The target was the death domain-containing protein of Amphimedon queenslandica.

Target sequence: MVTITSSCSSSLSLFSSPLTIDQLIDVLDLLKRCGFPQTRWYELGLRLGLHKDTVDVLEAIFSRDVSRCLTKCLSKWLRRADNVDSKGGATFDSLSDALKSMNENAAADKLDQESKLISLIVL

Starting minibinder sequence: SNRERMIRILTRMIHRIYRRIARLIMRLIRLMEEGKPGNEREIRRLMREIMRLKRILRRLKRRVVRLL

This is the structural model for those sequences.
């Protein structure tokens, strides 16, 4: 019994590989499936490393359309704007950490479970 | 609008391909766990098909990003 199972688990958890703008739809779908409340997009942007000025501009432009705000916010995150790299970059791990930091623990747990399988397909 | 309709169409195509890739990965894992020498040809065939589908996915996702 080799450590193949451990290797497979390690490979899945190593899927903190950098996400790019190509994964925008995947991240949006994932957050929706995980029950992330879109109304909290502003706080998420800050926790992911976007500057307050950046999220304030998005709010000013799209204020009543939270879906669009979230989409544009995640687009900037995936393009590694502002302080995203200092927060661990655009990865599923950093997204989970951000969710935990805002007490969205149920969403973070579901994201951790889902991202293990999705990384094999997405990346 | 035509933009929103295209996003929905592309998203459905992406999800259909995800389901196909998932089935291929499950079959690939099963064959690897069996460990029979006769499985090597089928394993290579599945890996090639997964890679082909991932190339199609990349193109579809880039189209969605341009529309979002």
């Amino acid at each position: 019994m080799v450590t193949i199972t451990s290797s497979c688990s390690s490979s899945l958890s190593l899927f903190s590989s950098p996400l790019t703008i190509d994964q925008l739809i995947d991240v949006l779908d994932l957050l929706k499936r995980c029950g992330f409340p879109q109304t909290r997009w502003y706080e998420l942007g800050l926790r992911l490393g976007l500057h307050k000025d950046t999220v304030d501009v998005l709010e000013a432009i799209f204020s009543r359309d939270v879906s669009r705000c979230l989409t544009k916010c995640l687009s900037k995150w995936l393009r590694r704007a502002d302080n995203v790299d200092s927060k661990g970059g655009a990865t599923f791990d950093s997204l989970s950490d951000a969710l935990k930091s805002m007490n969205e623990n149920a969403a973070a747990d579901k994201l951790d479970q889902e991202s293990k399988l999705i990384s094999l397909i997405v990346l | 609008s035509n933009r929103e309709r295209m996003i929905r169409i592309l998203t459905r195509m992406i999800h259909r391909i995800y389901r196909r890739i998932a089935r291929l990965i499950m079959r690939l894992i099963r064959l690897m766990e069996e460990g029979k020498p006769g499985n090597e040809r089928e394993i290579r065939r599945l890996m090639r098909e997964i890679m082909r589908l991932k190339r199609i996915l990349r193109r579809l996702k880039r189209r969605v990003v341009r529309l979002l």

All structures and binding effects described here were predicted by computation, and none was measured.

## Mutant 1

The binder replacements p.His15Arg, p.Arg44Lys and p.Leu57Tyr were together predicted to boost binding, and the mutant became the running best. His15 had hydrogen-bonded to target Asp29, whereas the positively charged arginine formed a salt bridge with it. Unlike leucine, Tyr57 reached the target, hydrogen-bonding to Asp26 and resting against Ile121. Binder Tyr18 switched its hydrogen bond from target Asp26 to Arg33, and position 44 stayed outside the interface. Better pairing with the two aspartates plausibly helped, although no replacement was tested alone.

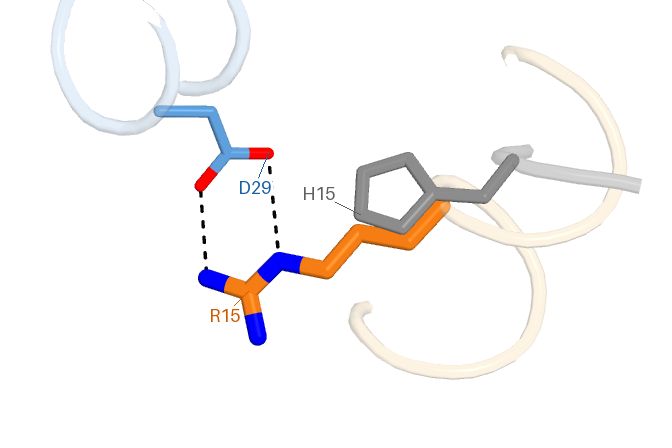
p.His15Arg beside target Asp29, with the old side chain in gray, the new one in orange and the target in blue. In every panel, a dashed line is a polar contact in that particular model; the description keeps to bonds found in a majority of the models.

## Mutant 2

Combining p.Ala22Met and p.Lys54Leu left the ranking about the same, and neither was kept. Met22 extended alanine's contact with target Ile121 to Leu117. Leu54 still touched Ile121 but could not make lysine's hydrogen bond to the backbone of target Leu120. Gains and losses may have cancelled.

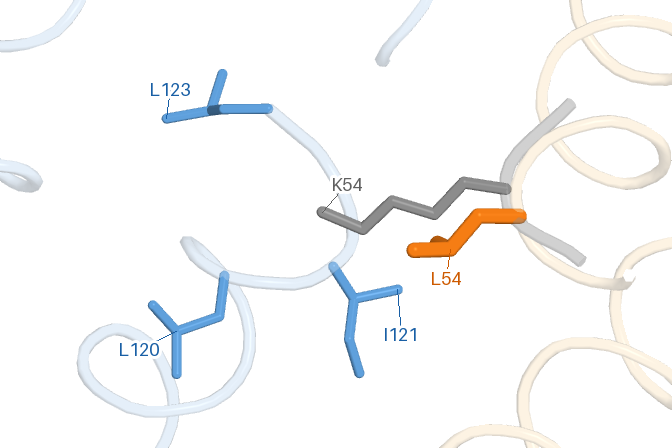
p.Lys54Leu with target Leu120, Ile121 and Leu123.

## Mutant 3

The predicted effect of p.Arg16Tyr was neutral, so the running best stood. Neither side chain at this first-helix position engaged the target consistently.

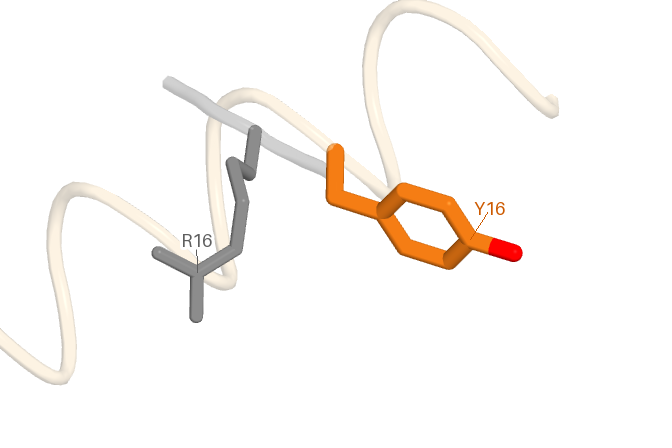
p.Arg16Tyr, with no target residue near enough to draw.

## Mutant 4

With p.Ile21Leu, the binder ranked higher, and the replacement was carried forward. Both isomers lay against target Ile121, and binder Ala22 lost its contact with that residue. Leucine's greater preference for helices may have helped, but the contacts did not explain the gain.

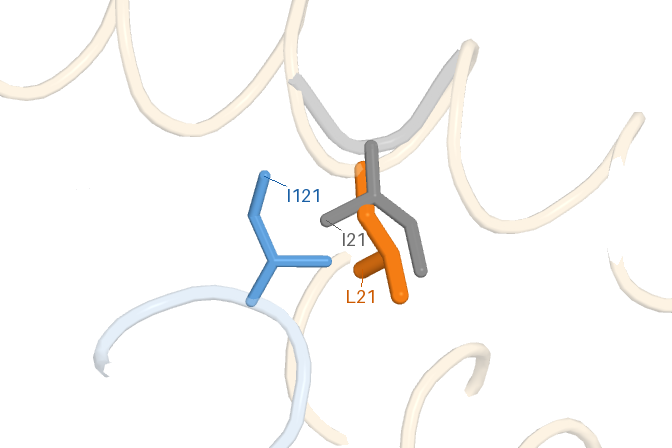
p.Ile21Leu beside target Ile121.

## Mutant 5

The set p.Asn2Met, p.Tyr18His, p.Ile29Glu and p.Gly38Glu was predicted to impair binding and was discarded. His18 kept tyrosine's contact with target Ile121 but lost the hydrogen bond and packing with Arg33, a possible cause. Glu29 only grazed target Lys116 and Leu120, while positions 2 and 38 made no lasting contact.

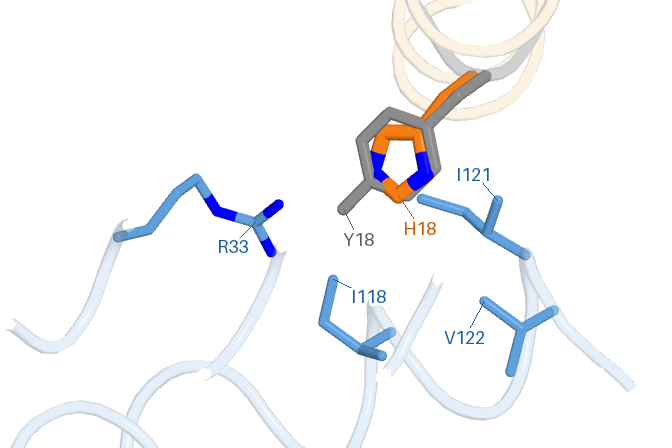
p.Tyr18His with target Arg33, Ile118, Ile121 and Val122.

## Mutant 6

A mutant carrying p.Tyr18Met, p.Lys61Ile, p.Arg62Ala and p.Leu68Glu ranked far lower and was dropped. Its position on the target could not be modelled reliably. In the running best, Tyr18 hydrogen-bonded to target Arg33, Lys61 and Arg62 formed salt bridges with target Asp26 and Asp22, and the Leu68 backbone bonded to target Lys72. Removing three polar partners at once was probably costly, though their shares could not be separated.

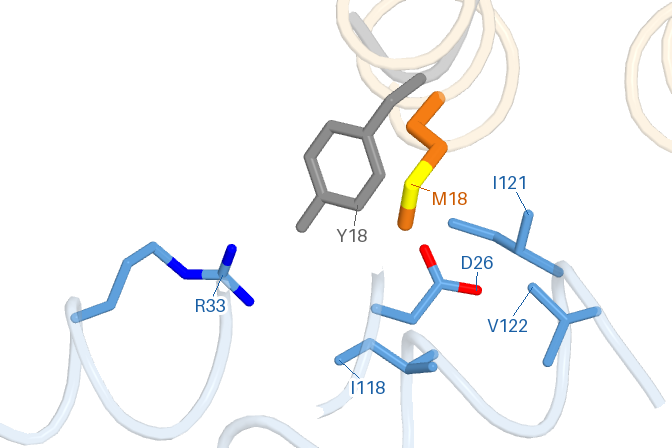
p.Tyr18Met with target Asp26, Arg33, Ile118, Ile121 and Val122.

## Mutant 7

Together, p.Asn2Pro, p.Arg20Gln, p.Arg58Ile and p.Val65Ile were predicted to improve binding, giving a new running best. Val65 had touched only target Ile21, while the larger isoleucine also reached Asp22, Leu24 and Ile25. Ile58 settled against target Asp22, where arginine had made no stable contact, and binder Lys61 moved its backbone hydrogen bond from target Val122 to Asp22. Positions 2 and 20 remained out of contact, so fuller packing by the second helix was the likeliest explanation.

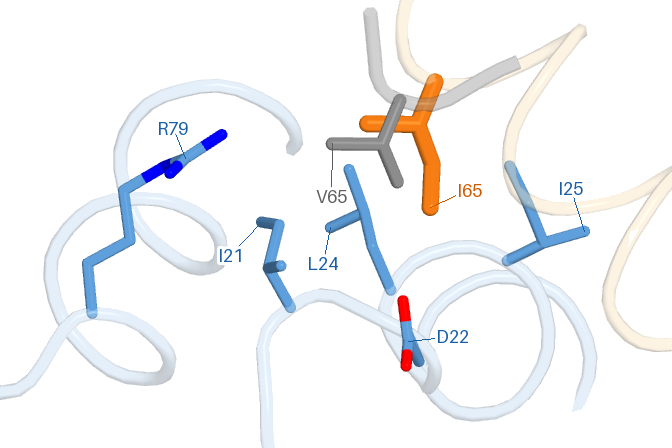
p.Val65Ile with target Ile21, Asp22, Leu24, Ile25 and Arg79.

## Mutant 8

For p.Tyr18Asn, p.Ile25Met, p.Met26Phe and p.Leu68Trp, the predicted effect was strongly negative, and all four were rejected. The short Asn18 lost the bond to target Arg33 and only brushed Ile121. Met25 kept target Leu120 but lost Ile121, and Phe26 gave up methionine's contact with Leu117. Trp68 sat more firmly on target Leu24 and Thr71, apparently without offsetting the weaker packing along the first helix.

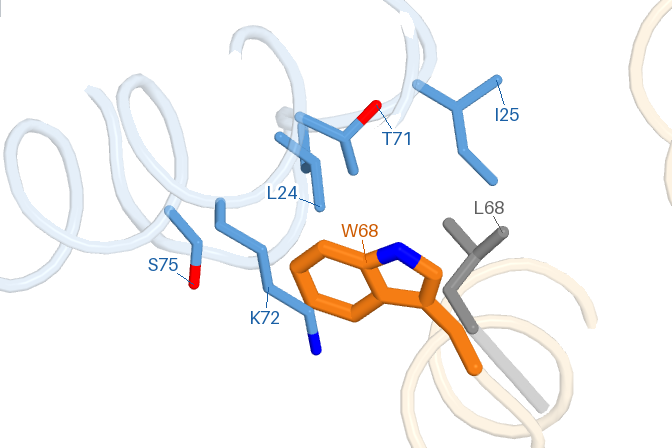
p.Leu68Trp with target Leu24, Ile25, Thr71, Lys72 and Ser75.

## Mutant 9

Introducing p.Tyr18Arg, p.Ala22Ile and p.Met26Arg was predicted to diminish binding greatly, and the running best was retained. Arg18 formed salt bridges with target Asp26 and Asp29, but put a positive charge near Arg33, tyrosine's former partner. Ile22 pressed against target Leu117 and Ile121, which alanine had scarcely reached. Arg26 largely lost methionine's hydrophobic contact with Leu117.

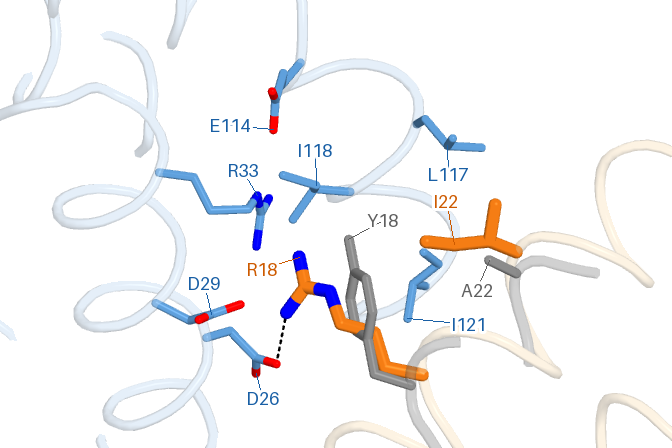
p.Tyr18Arg and p.Ala22Ile with target Asp26, Asp29, Arg33, Leu117 and Ile121.

## Mutant 10

The p.Glu40Arg mutant ranked about level with the running best and was not adopted. This charge reversal lay on the second helix, where neither side chain had a regular target partner.

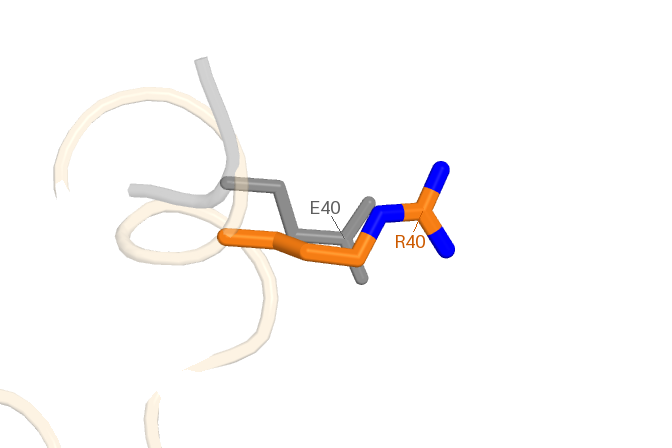
p.Glu40Arg, with no target residue within drawing range.

## Mutant 11

The pair p.Tyr18Arg and p.Ala22Ile ranked lower and was set aside. Arg18 again bridged target Asp26 and Asp29 while approaching Arg33, and Ile22 touched Ile121. The decline was smaller than in mutant 9, which differed only by p.Met26Arg, suggesting that methionine suited target Leu117 better than a charged residue did.

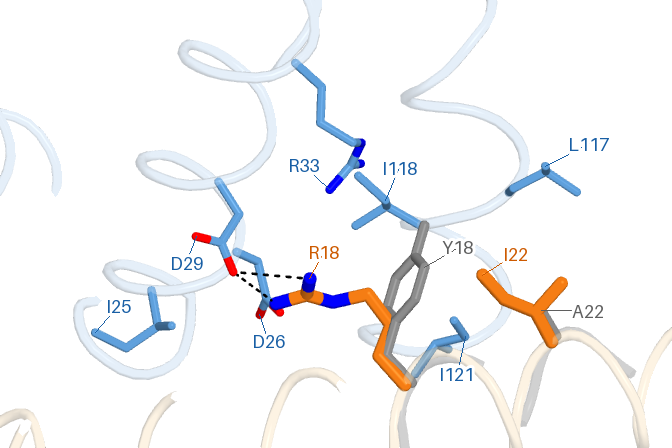
p.Tyr18Arg and p.Ala22Ile with target Asp26, Asp29, Arg33, Leu117 and Ile121.

## Mutant 12

Alone, p.Tyr18Arg was predicted to impair binding and was not kept. Arginine preserved contact with target Ile121 and gained both aspartate salt bridges. These apparently could not compensate for losing the aromatic ring and exchanging the hydrogen bond to target Arg33 for a like-charge encounter.

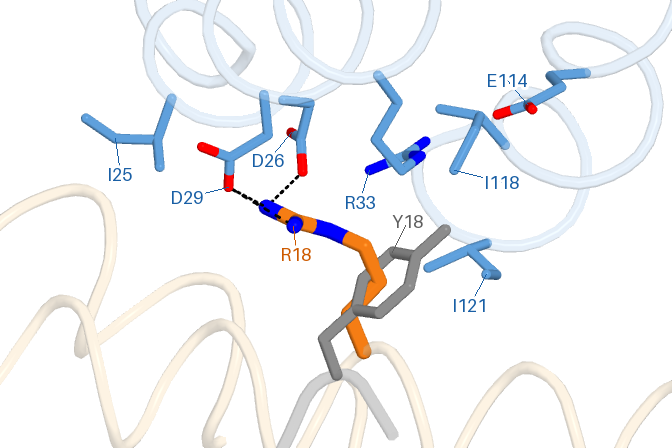
p.Tyr18Arg with target Asp26, Asp29, Arg33, Ile118 and Ile121.

## Mutant 13

The predicted effect of p.Ala22Ile by itself was negative, so alanine stayed. Isoleucine added packing against target Leu117 and Ile121, and binder Tyr18 gained contact with Ile118. The contacts did not account for the decline. Size alone was a doubtful cause, since methionine had been accommodated here in mutant 2.

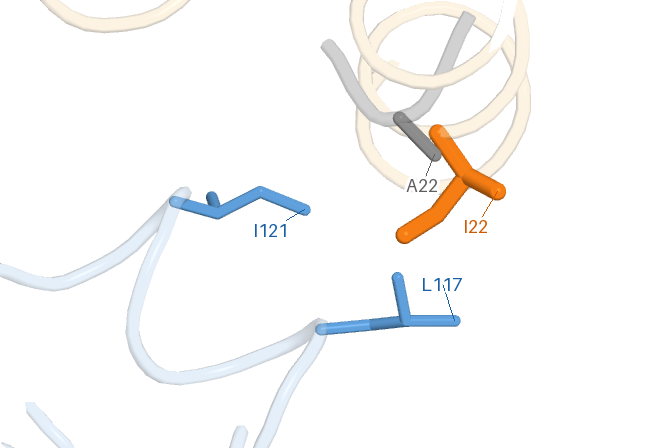
p.Ala22Ile beside target Leu117 and Ile121.

## Mutant 14

With p.Lys54Met, the binder ranked far lower, and lysine was retained. Methionine still lay against target Ile121 but lacked the amino group that bonded to the Leu120 backbone, and binder Ile58 lost contact with target Asp22. The hydrogen bond may therefore have mattered. However, mutant 2 had lost it without a net penalty, perhaps because of Met22, the leucine itself or the earlier background.

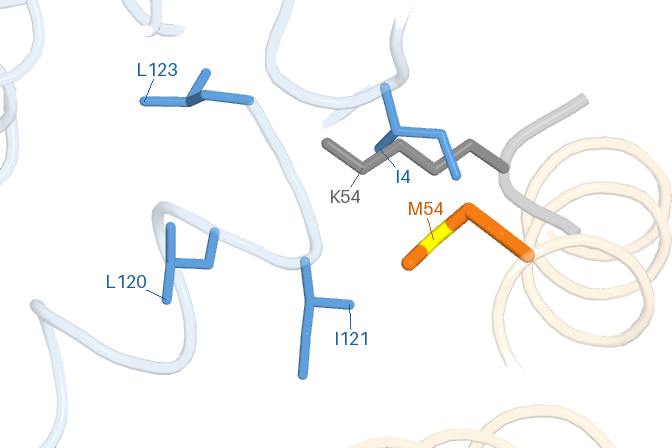
p.Lys54Met with target Ile4, Leu120, Ile121 and Leu123.

## Mutant 15

Predicted binding was essentially unchanged by p.Lys36Asn, which was not carried forward. The residue lay in the loop between the binder's helices and had no persistent target contact in either form.

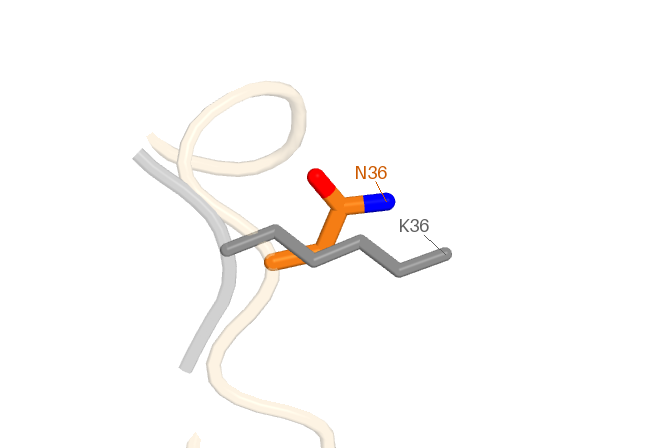
p.Lys36Asn, with no target residue close enough to show.

## Mutant 16

The single replacement p.Tyr18Thr was predicted to diminish binding sharply and was rejected. Threonine still touched target Ile121 but made no hydrogen bond to Arg33. A hydroxyl group was apparently insufficient without tyrosine's reach and broad ring.

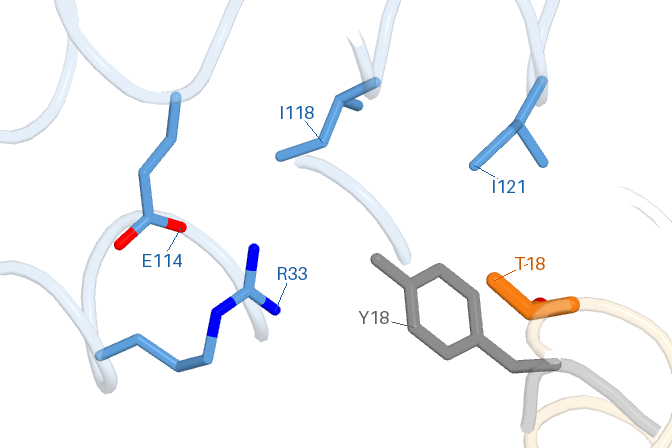
p.Tyr18Thr with target Arg33, Glu114, Ile118 and Ile121.

## Mutant 17

The mutant combining p.Tyr57His and p.Leu68Gln ranked higher and became the running best. His57 only grazed target Asp26, giving up tyrosine's hydrogen bond and its packing on Ile121, while position 68 remained peripheral. Elsewhere, binder Thr11 and Ile14 gained contact with target Ile25, and Tyr18 with Ile118, as binder Lys61 and Val64 lost some contacts. A shift toward the first helix may have helped, but the replaced residues' own contacts did not explain the result.

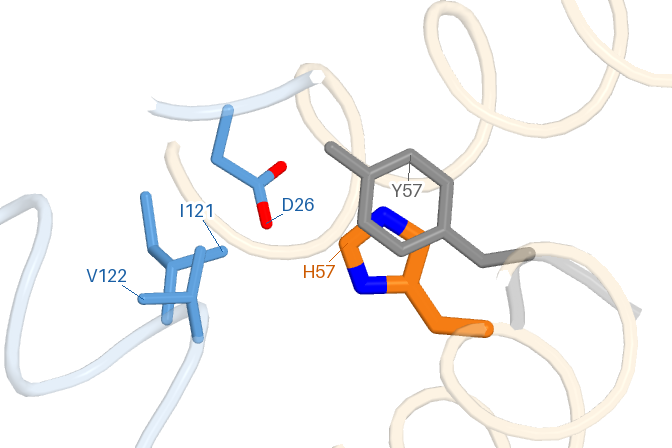
p.Tyr57His with target Asp26, Ile121 and Val122.

## Mutant 18

For p.Arg15Lys, p.Tyr18Phe and p.Leu28Val, the predicted effect was strongly negative, leaving the running best in place. Lys15 lost arginine's salt bridge to target Asp29. Phe18 kept target Ile121 and Val122 but lost Ile118 and, lacking a hydroxyl, the bond to Arg33. Position 28 made no stable contact. Two conservative replacements had thus removed two polar links, either of which could have contributed.

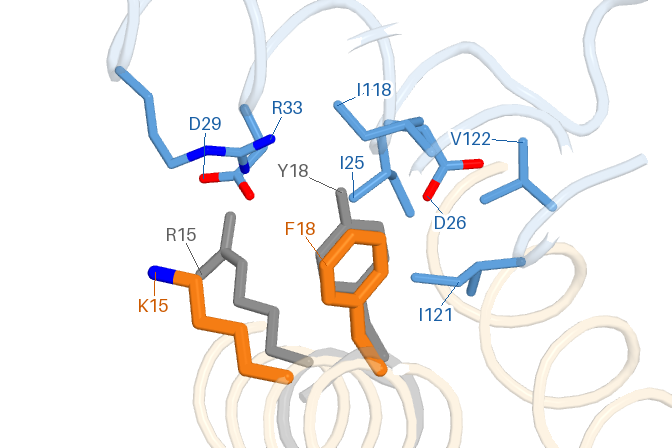
p.Tyr18Phe and p.Arg15Lys with target Asp29, Arg33, Ile118, Ile121 and Val122.

## Mutant 19

Together, p.Tyr18Trp, p.Ile29Gln, p.His57Pro and p.Ile65Glu ranked far lower and were discarded. No reliable binding arrangement emerged, so explanations remained tentative. Trp18 removed the hydroxyl used by target Arg33, Pro57 could have disrupted the second helix, and Glu65 placed a charge where isoleucine had met target Ile21. Ile29 had made only marginal contact with target Leu120.

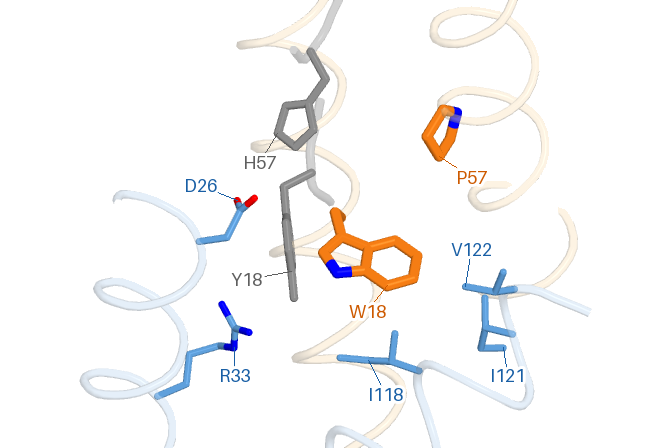
p.Tyr18Trp and p.His57Pro with target Asp26, Arg33, Ile118, Ile121 and Val122.

## The final design

Mutant 17 was the best design overall, ranking far higher than the start, with a confidently predicted interface. It carried p.Asn2Pro, p.His15Arg, p.Arg20Gln, p.Ile21Leu, p.Arg44Lys, p.Leu57His, p.Arg58Ile, p.Val65Ile and p.Leu68Gln.

Final sequence: SPRERMIRILTRMIRRIYRQLARLIMRLIRLMEEGKPGNEREIKRLMREIMRLKRIHIRLKRRVIRLQ

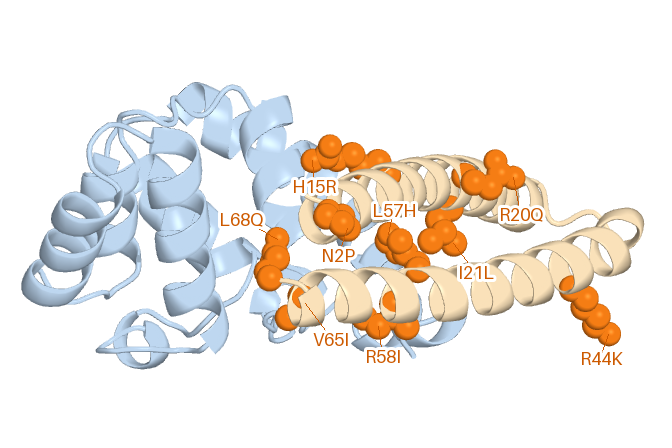
The final complex, with the target in pale blue, the binder in pale orange and side chains differing from the start as orange spheres.

## What the predictions favored

The predictions favored hydrophobic cover for two target patches. Binder Tyr18, Leu21, Ile25 and Met26 covered the stretch from target Leu117 to Val122, centered on Ile121, while binder Thr11, Ile14 and Ile65 met target Ile25 and Ile21. Tyrosine appeared best at position 18, combining ring packing with a hydrogen bond to target Arg33, and every mutant that replaced it ranked lower.

Positive side chains were favored opposite the target's aspartates, with binder Arg15 facing Asp29, Lys61 facing Asp26, and Arg62 facing Asp22 alongside the packing of Ile58. Lysine was also preferred at position 54, where it bonded to the backbone of target Leu120 and Leu123.

The predictions argued against arginine at binder positions 18 and 26, isoleucine at 22 and methionine at 54, and more tentatively against proline at 57 or glutamate at 65. The replacements tried at positions 16, 36 and 40, away from the interface, made little difference.